The target is a response regulator from Oxynema.

Target sequence: MTHSLSSLPSILSVDDDRLIHLLIERMLSDRCRLFIALNAEEALSQLLHQKIDLLLLDVSMPGISGLELCRIVRQLPHCEKIPIIMLTGRNSPFDRVQGCLAGATEYLTKPFQPNKLCQIVDRYLGTSACHSTCVLDDRTSIANR

Starting binder sequence: MLSIEELREMLRVFRRMIRRLGYRVMNNGSPEESRRNIEAIIMLHRIIEKARRLIREKEREAQ

Folding the sequences together gives this model.
């Protein structure tokens, strides 16, 4: 059976740290079409060219912050309802309120485990189980059982 | 893919955001907030230019 490429969800990852994009690519691999932006301007440029199904958005970017970008995205046509997952090293009650007011769907604290990212993506996009392995398990022992 | 009309609607939203940010710059005393708003205005102008070019490309393809 041949699956259309248009059936894979399109995820935009916005983070000034290139290592984060590589990690997300490995975690989400063949389950999505992954688009990358290193700043808010690149993210908006991607939104001009692509219909994005989910946004992974770093809060602490230089220049235009992730919270500011979230507020902008929520005003755009076709982006009012897309899931926006904020990636952050900060998760105080104030940070969660500010994210909610900006229109964020959920927070994920960095550093995050691969299984947690996949669970959140699956919950909001309804995709199949993710490909990541459990970080805490012995990979050979668990796989053989 | 976004249609020409979807792109034009995005342009209308960006222009409205620029106007609102401009009012905030004129009415806020915080230098840090003003700097962030000016940065956003500059970025939005660049994005509008990109969207206008993309609309022109799509119009040529439809001819």
């Amino acid at each position: 059976m041949t699956h259309s490429l248009s059936s894979l969800p399109s995820i935009l990852s916005v983070d000034d740290d290139r290592l984060i994009h590589l990690l997300i690519e490995r975690m989400l691999s063949d389950r999505c079409r992954l688009f990358i932006a290193l700043n808010a301007e690149e993210a908006l440029s991607q939104l001009l060219h692509q219909k994005i199904d989910l946004l992974l958005l770093d809060v602490s970017m230089p220049g235009i912050s992730g919270l500011e970008l979230c507020r902008i995205v929520r005003q755009l046509p076709h982006c009012e309802k897309i899931p926006i997952i904020m990636l952050t090293g900060r998760n105080s009650p104030f940070d969660r309120v500010q994210g909610c007011l900006a229109g964020a769907t959920e927070y994920l604290t960095k550093p995050f485990q691969p299984n947690k990212l996949c669970q959140i993506v699956d919950r909001y996009l309804g995709t199949s189980a993710c490909h990541s392995t459990c970080v805490l398990d012995d990979r050979t022992s668990i796989a053989n059982r | 893919m976004l249609s020409i009309e979807e792109l034009r609607e995005m342009l209308r939203v960006f222009r409205r955001m620029i106007r609102r940010l401009g009012y905030r710059v004129m009415n806020n005393g915080s230098p840090e907030e003003s700097r962030r708003n000016i940065e956003a205005i500059i970025m939005l102008h660049r994005i509008i230019e990109k969207a206008r070019r993309l609309i022109r490309e799509k119009e040529r393809e439809a001819q």

All structures and binding effects described here are computed estimates that no experiment has tested.

What does L7R, in the binder's first helix, do?

Prediction: Binding is expected to stay about the same. Leucine only grazes target L48, and arginine finds no lasting partner. The binder shifts, and its R19 forms a salt bridge with target E80, without net benefit. The starting design remains the incumbent, the best so far.

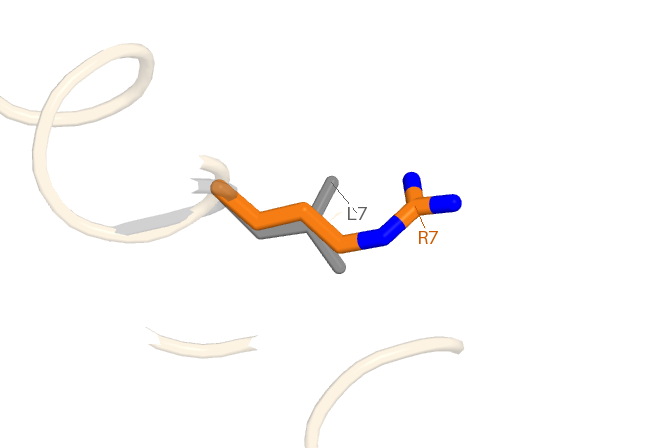
L7R, with the old binder overlaid on the new pose and no target residue near enough to draw; close-ups show old side chains gray, new ones orange and target residues blue. Each close-up shows one of several predicted models, with close polar atoms joined by dashes; the text counts only contacts that most of the models share.

How does V13Y/M17L, in the same helix, fare?

Prediction: This pair is expected to hurt badly. Binder V13 rests against target Q75, and M17 against I72 and Q75, but the variant cannot be placed reliably. Tyrosine may be too bulky, or leucine may lack methionine's reach.

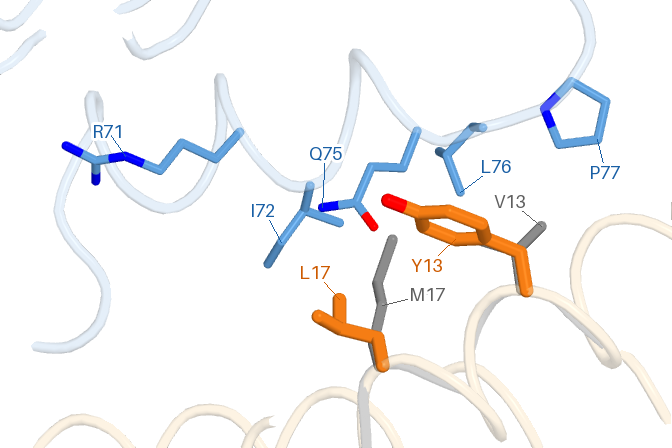
V13Y/M17L overlaid on the earlier pose, beside target R71, I72, Q75, L76 and P77.

What about R36Y, in the second helix?

Prediction: Little should change. Arginine merely brushes target I64, and tyrosine makes no consistent contact, so there seems little to lose in this design.

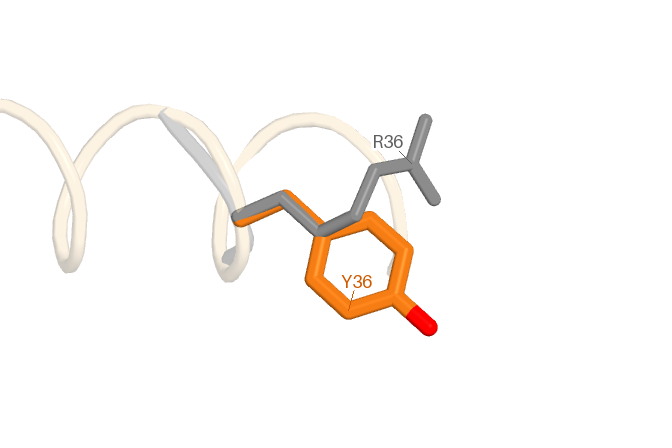
R36Y, with the old binder overlaid on the new pose and no target residue within drawing range.

What follows from A40K, a turn further along?

Prediction: The expected effect is neutral. Binder A40 hardly reaches target I64, whereas lysine lies against I64 and E68 and forms a salt bridge with the latter. These added contacts do not explain the flat result, and the change is not kept.

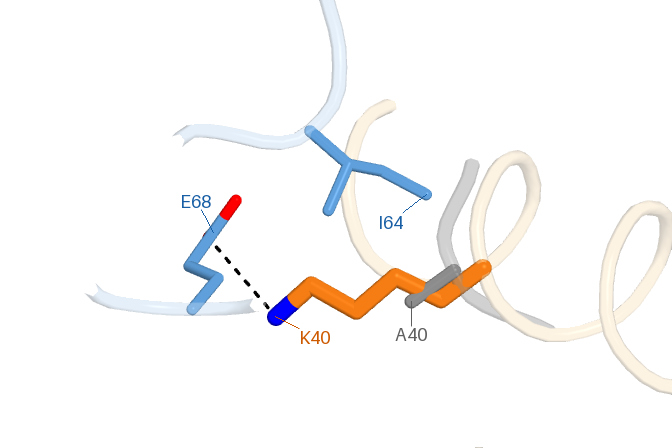
A40K with target I64 and E68.

How does the first helix respond to V13A?

Prediction: It is expected neither to help nor to hurt. Alanine gives up valine's contact with target Q75, the binder moves, and its R19 again pairs with target E80. That new arrangement may offset the loss.

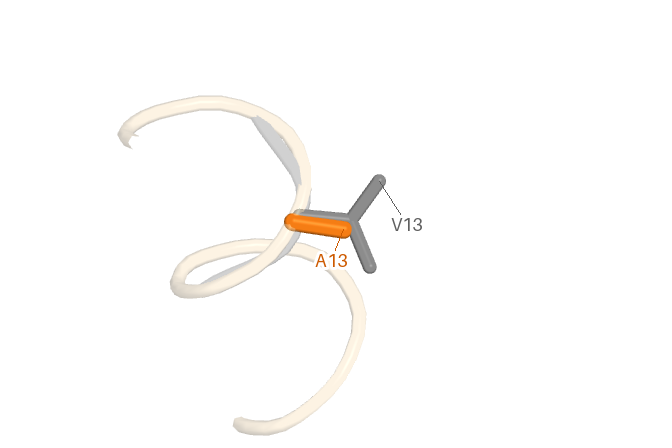
V13A, with the old binder overlaid on the new pose and no target residue close enough to show.

What comes of A40G/L54E, both in the second helix?

Prediction: The variant is expected to match the incumbent. Binder A40 skims target I64, and L54 sits against L48 and H49. In a shifted pose, neither replacement keeps a regular contact. The contacts leave it unclear why this costs so little.

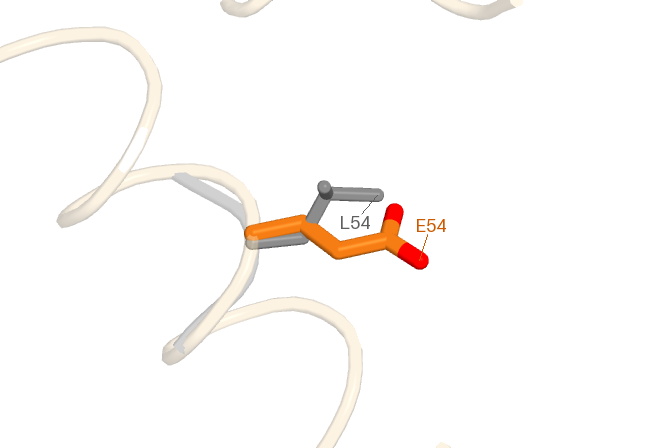
L54E, with the old binder overlaid on the new pose and no target residue nearby to draw.

Where does L2E/M43Y lead?

Prediction: Expect it to hurt severely. Binder L2, in the N-terminal loop, touches target L48, while M43 in the second helix nestles among target A40, E41, L44 and I64. No dependable pose emerges. A rigid ring may crowd methionine's site, or glutamate may be a poor neighbor for leucine.

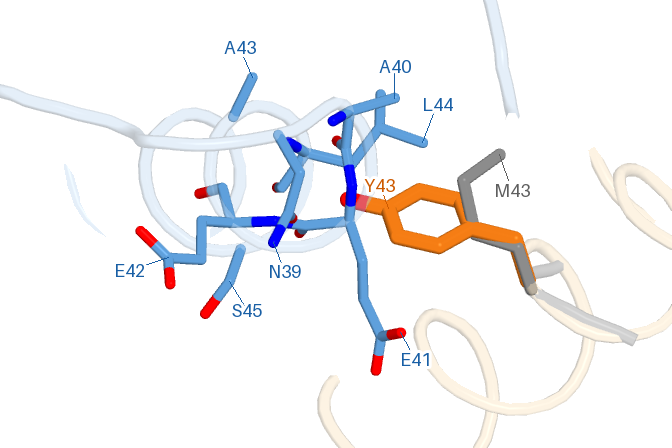
M43Y overlaid on the earlier pose, with target N39 through S45.

What happens with M43L/L54M?

Prediction: No real difference is expected. The binder repositions, losing position 43's contacts around target L44 and position 54's with L48 and H49, while its R19 pairs with target E80. The even outcome may reflect an alternative fit, so it does not show that leucine can fill methionine's site.

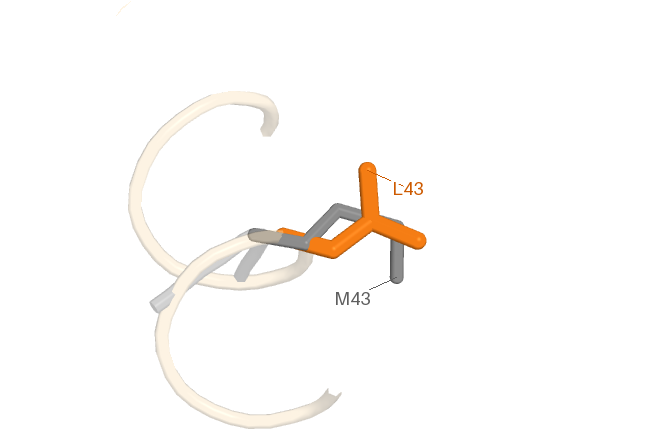
M43L, with the old binder overlaid on the new pose and no target residue near enough to include.

How does M1G/M17I compare?

Prediction: It is expected to hurt greatly, leaving no trustworthy pose. Binder M1 has no stable contact, whereas M17 meets target I72 and Q75. Both variants that put a branched residue at 17 fare poorly, suggesting a need for methionine's flexibility, though neither isolates that change.

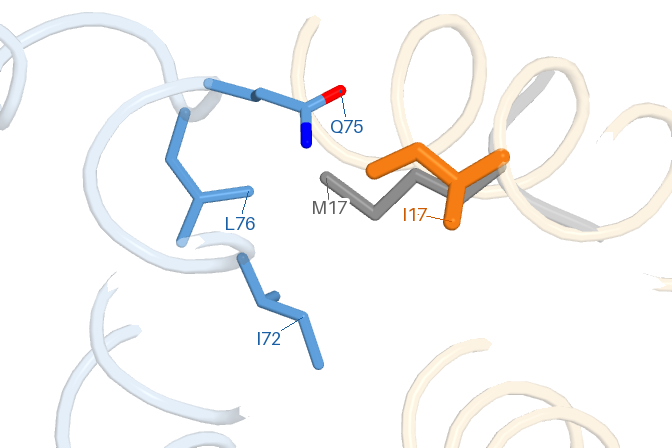
M17I overlaid on the earlier pose, next to target I72, Q75 and L76.

What is the effect of I47V/K50V, in the second helix?

Prediction: These changes are expected to help. Binder I47 touches target E41, L44 and L48, while valine keeps only L44. Position 50 trades a salt bridge with target E41 for nonpolar contact with L48. Elsewhere, binder E9 gains a hydrogen bond to target H78, and V13 reaches P77. Compact hydrophobic side chains may seat the helices better against the leucines, though neither change can claim sole credit. This variant becomes the incumbent.

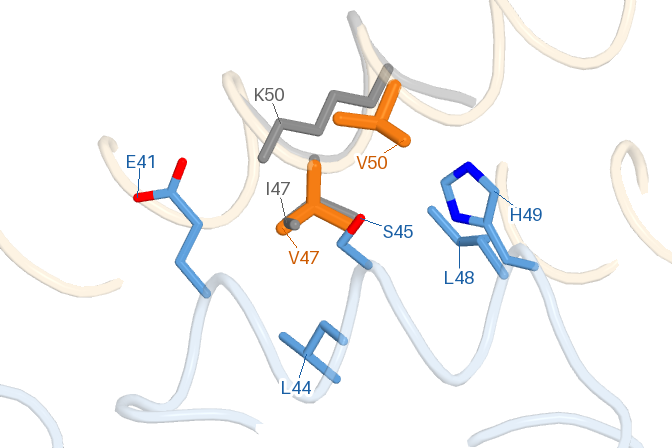
I47V/K50V with target E41, L44, S45, L48 and H49.

What does the charge reversal E9R do in the first helix?

Prediction: Binding is expected to hold level. Like glutamate, arginine leans on target P77 and hydrogen-bonds to H78, and binder E6 adds a hydrogen bond to H78. A long polar side chain of either charge seems to serve. E9 stays.

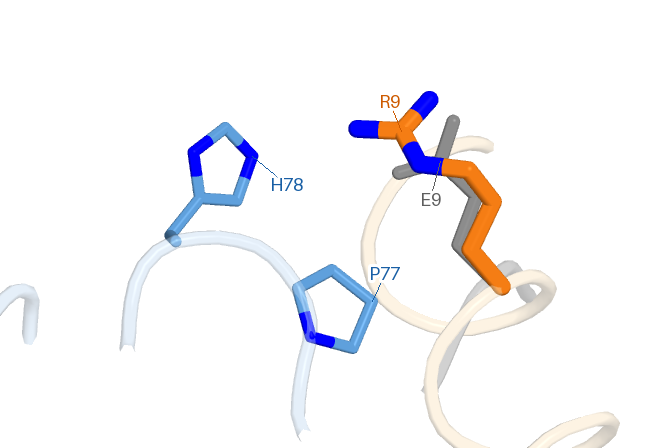
E9R with target P77 and H78.

How does L2A/M43E turn out?

Prediction: It is expected to hurt heavily. Binder L2 now contacts target L48 and K51, and M43 still sits among target A40, E41, L44 and I64. The variant has no convincing pose. Glutamate would bring negative charge beside target E41 and into a largely nonpolar patch, but shortening L2 could also contribute.

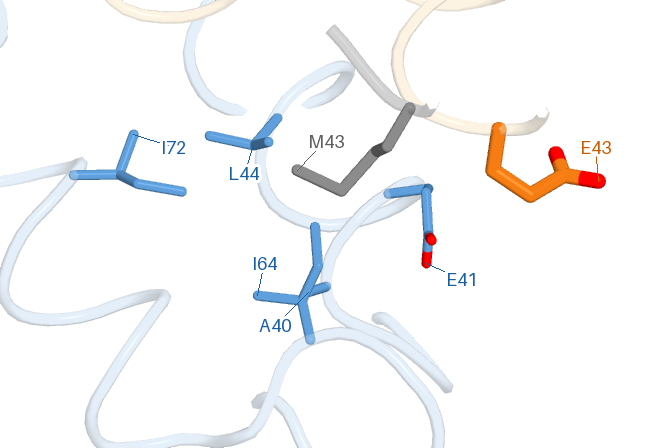
M43E with target A40, E41, L44, I64 and I72.

What results from M10E/L54I, one change in each helix?

Prediction: The pair is expected to hurt. Binder M10 contacts target L48, L76 and P77; glutamate keeps both leucines but exchanges P77 for H78. Isoleucine at 54 retains target L48 and H49, while binder L2 moves from target K51 to H78. Placing a charge against leucines is the likelier cost, although it is not tested alone.

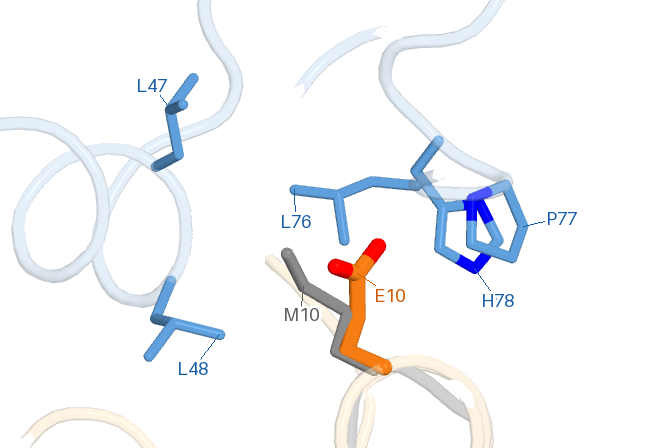
M10E with target L47, L48, L76, P77 and H78.

And L7G/F14Y, both in the first helix?

Prediction: Here binding is expected to be badly hurt. In the incumbent, binder L7 touches target L48, and F14 lies against L48 and L76. The variant's placement is unreliable. Tyrosine may bury a hydroxyl among leucines, and glycine may both remove packing and loosen the helix.

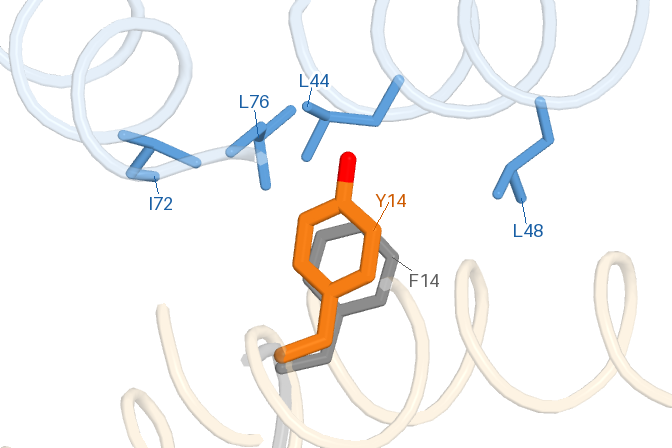
F14Y overlaid on the earlier pose, among target L44, L48, I72 and L76.

What does L2Y do in the N-terminal loop?

Prediction: This change is expected to help. Leucine contacts target L48 and K51, whereas tyrosine lies against K51 and H78, where a flat ring plausibly suits the lysine's chain and the histidine's ring. Binder M10 also gains contact with H78. The improvement comes despite binder E6 losing a salt bridge to target K51, L7 leaving L48, and E9 no longer resting on P77. Y2 joins the incumbent.

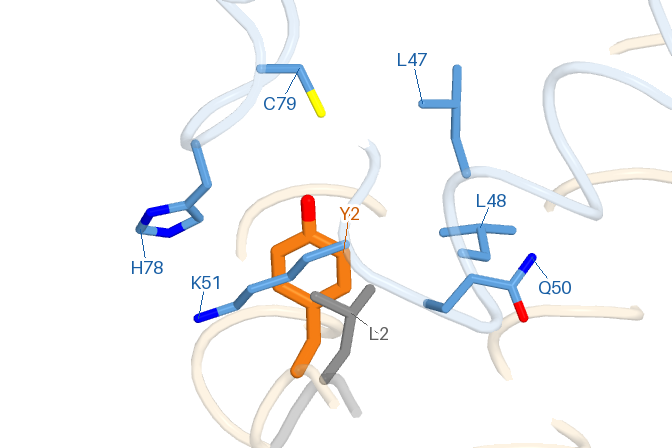
L2Y with target L47, L48, Q50, K51, H78 and C79.

How does E39A/A40I, in the second helix, fare?

Prediction: Together they are expected to help. Binder E39 contacts target G63, while its alanine replacement just grazes I64. At binder position 40, isoleucine turns a glancing touch on target I64 into packing against I64 and E68. Binder R36 now lies against target E68 and forms a salt bridge with it, though V13 loses target Q75 and L76. Lysine at 40 reaches the same residues without benefit, so isoleucine's hydrophobic shape may matter, as may removing E39's charge. Both changes are kept.

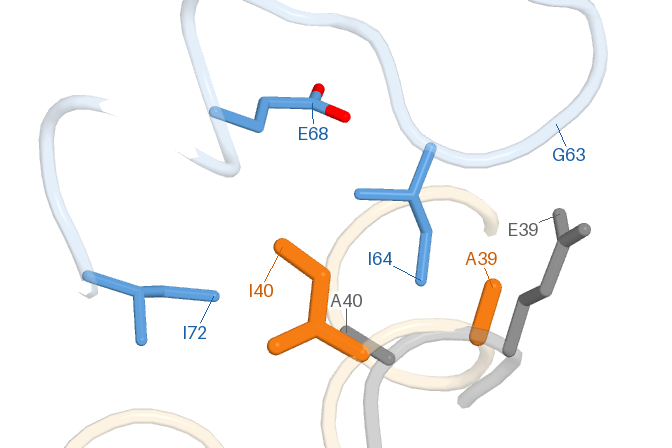
E39A/A40I with target G63, I64, E68 and I72.

The best design overall carries L2Y/E39A/A40I/I47V/K50V. It has a confidently modeled interface and is expected to bind far better than the start.

Final binder sequence: MYSIEELREMLRVFRRMIRRLGYRVMNNGSPEESRRNIAIIIMLHRVIEVARRLIREKEREAQ

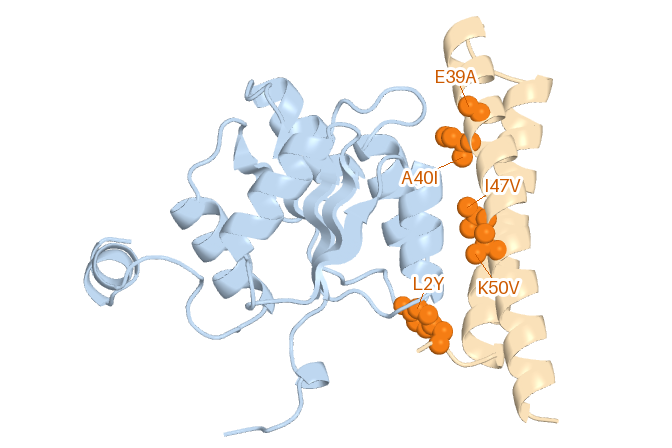
The whole final complex, with the target pale blue, the binder pale orange and side chains that differ from the start as orange spheres.

For this target, the predictions favor nonpolar cover over its L44, L48, I64, I72 and L76. The binder's first helix supplies M10 and F14 against target L48, and flexible M17 against I72 and Q75. Its second helix supplies M43 and compact V47 against target L44, V50, A51 and L54 against L48, and I40 against I64.

Around that core, they favor an aromatic ring at binder position 2, against target K51 and H78, and a long polar residue at 9 to hydrogen-bond with H78. Binder R36 and R46 pair with target E68 and E41, although an extra salt bridge is no guarantee of improvement.

The changes to avoid, all inferred from paired variants, are negative charge at binder position 10 or 43, tyrosine at 13, 14 or 43, and branched replacements for M17. Glycine at 7 and alanine or glutamate at 2 are also suspect.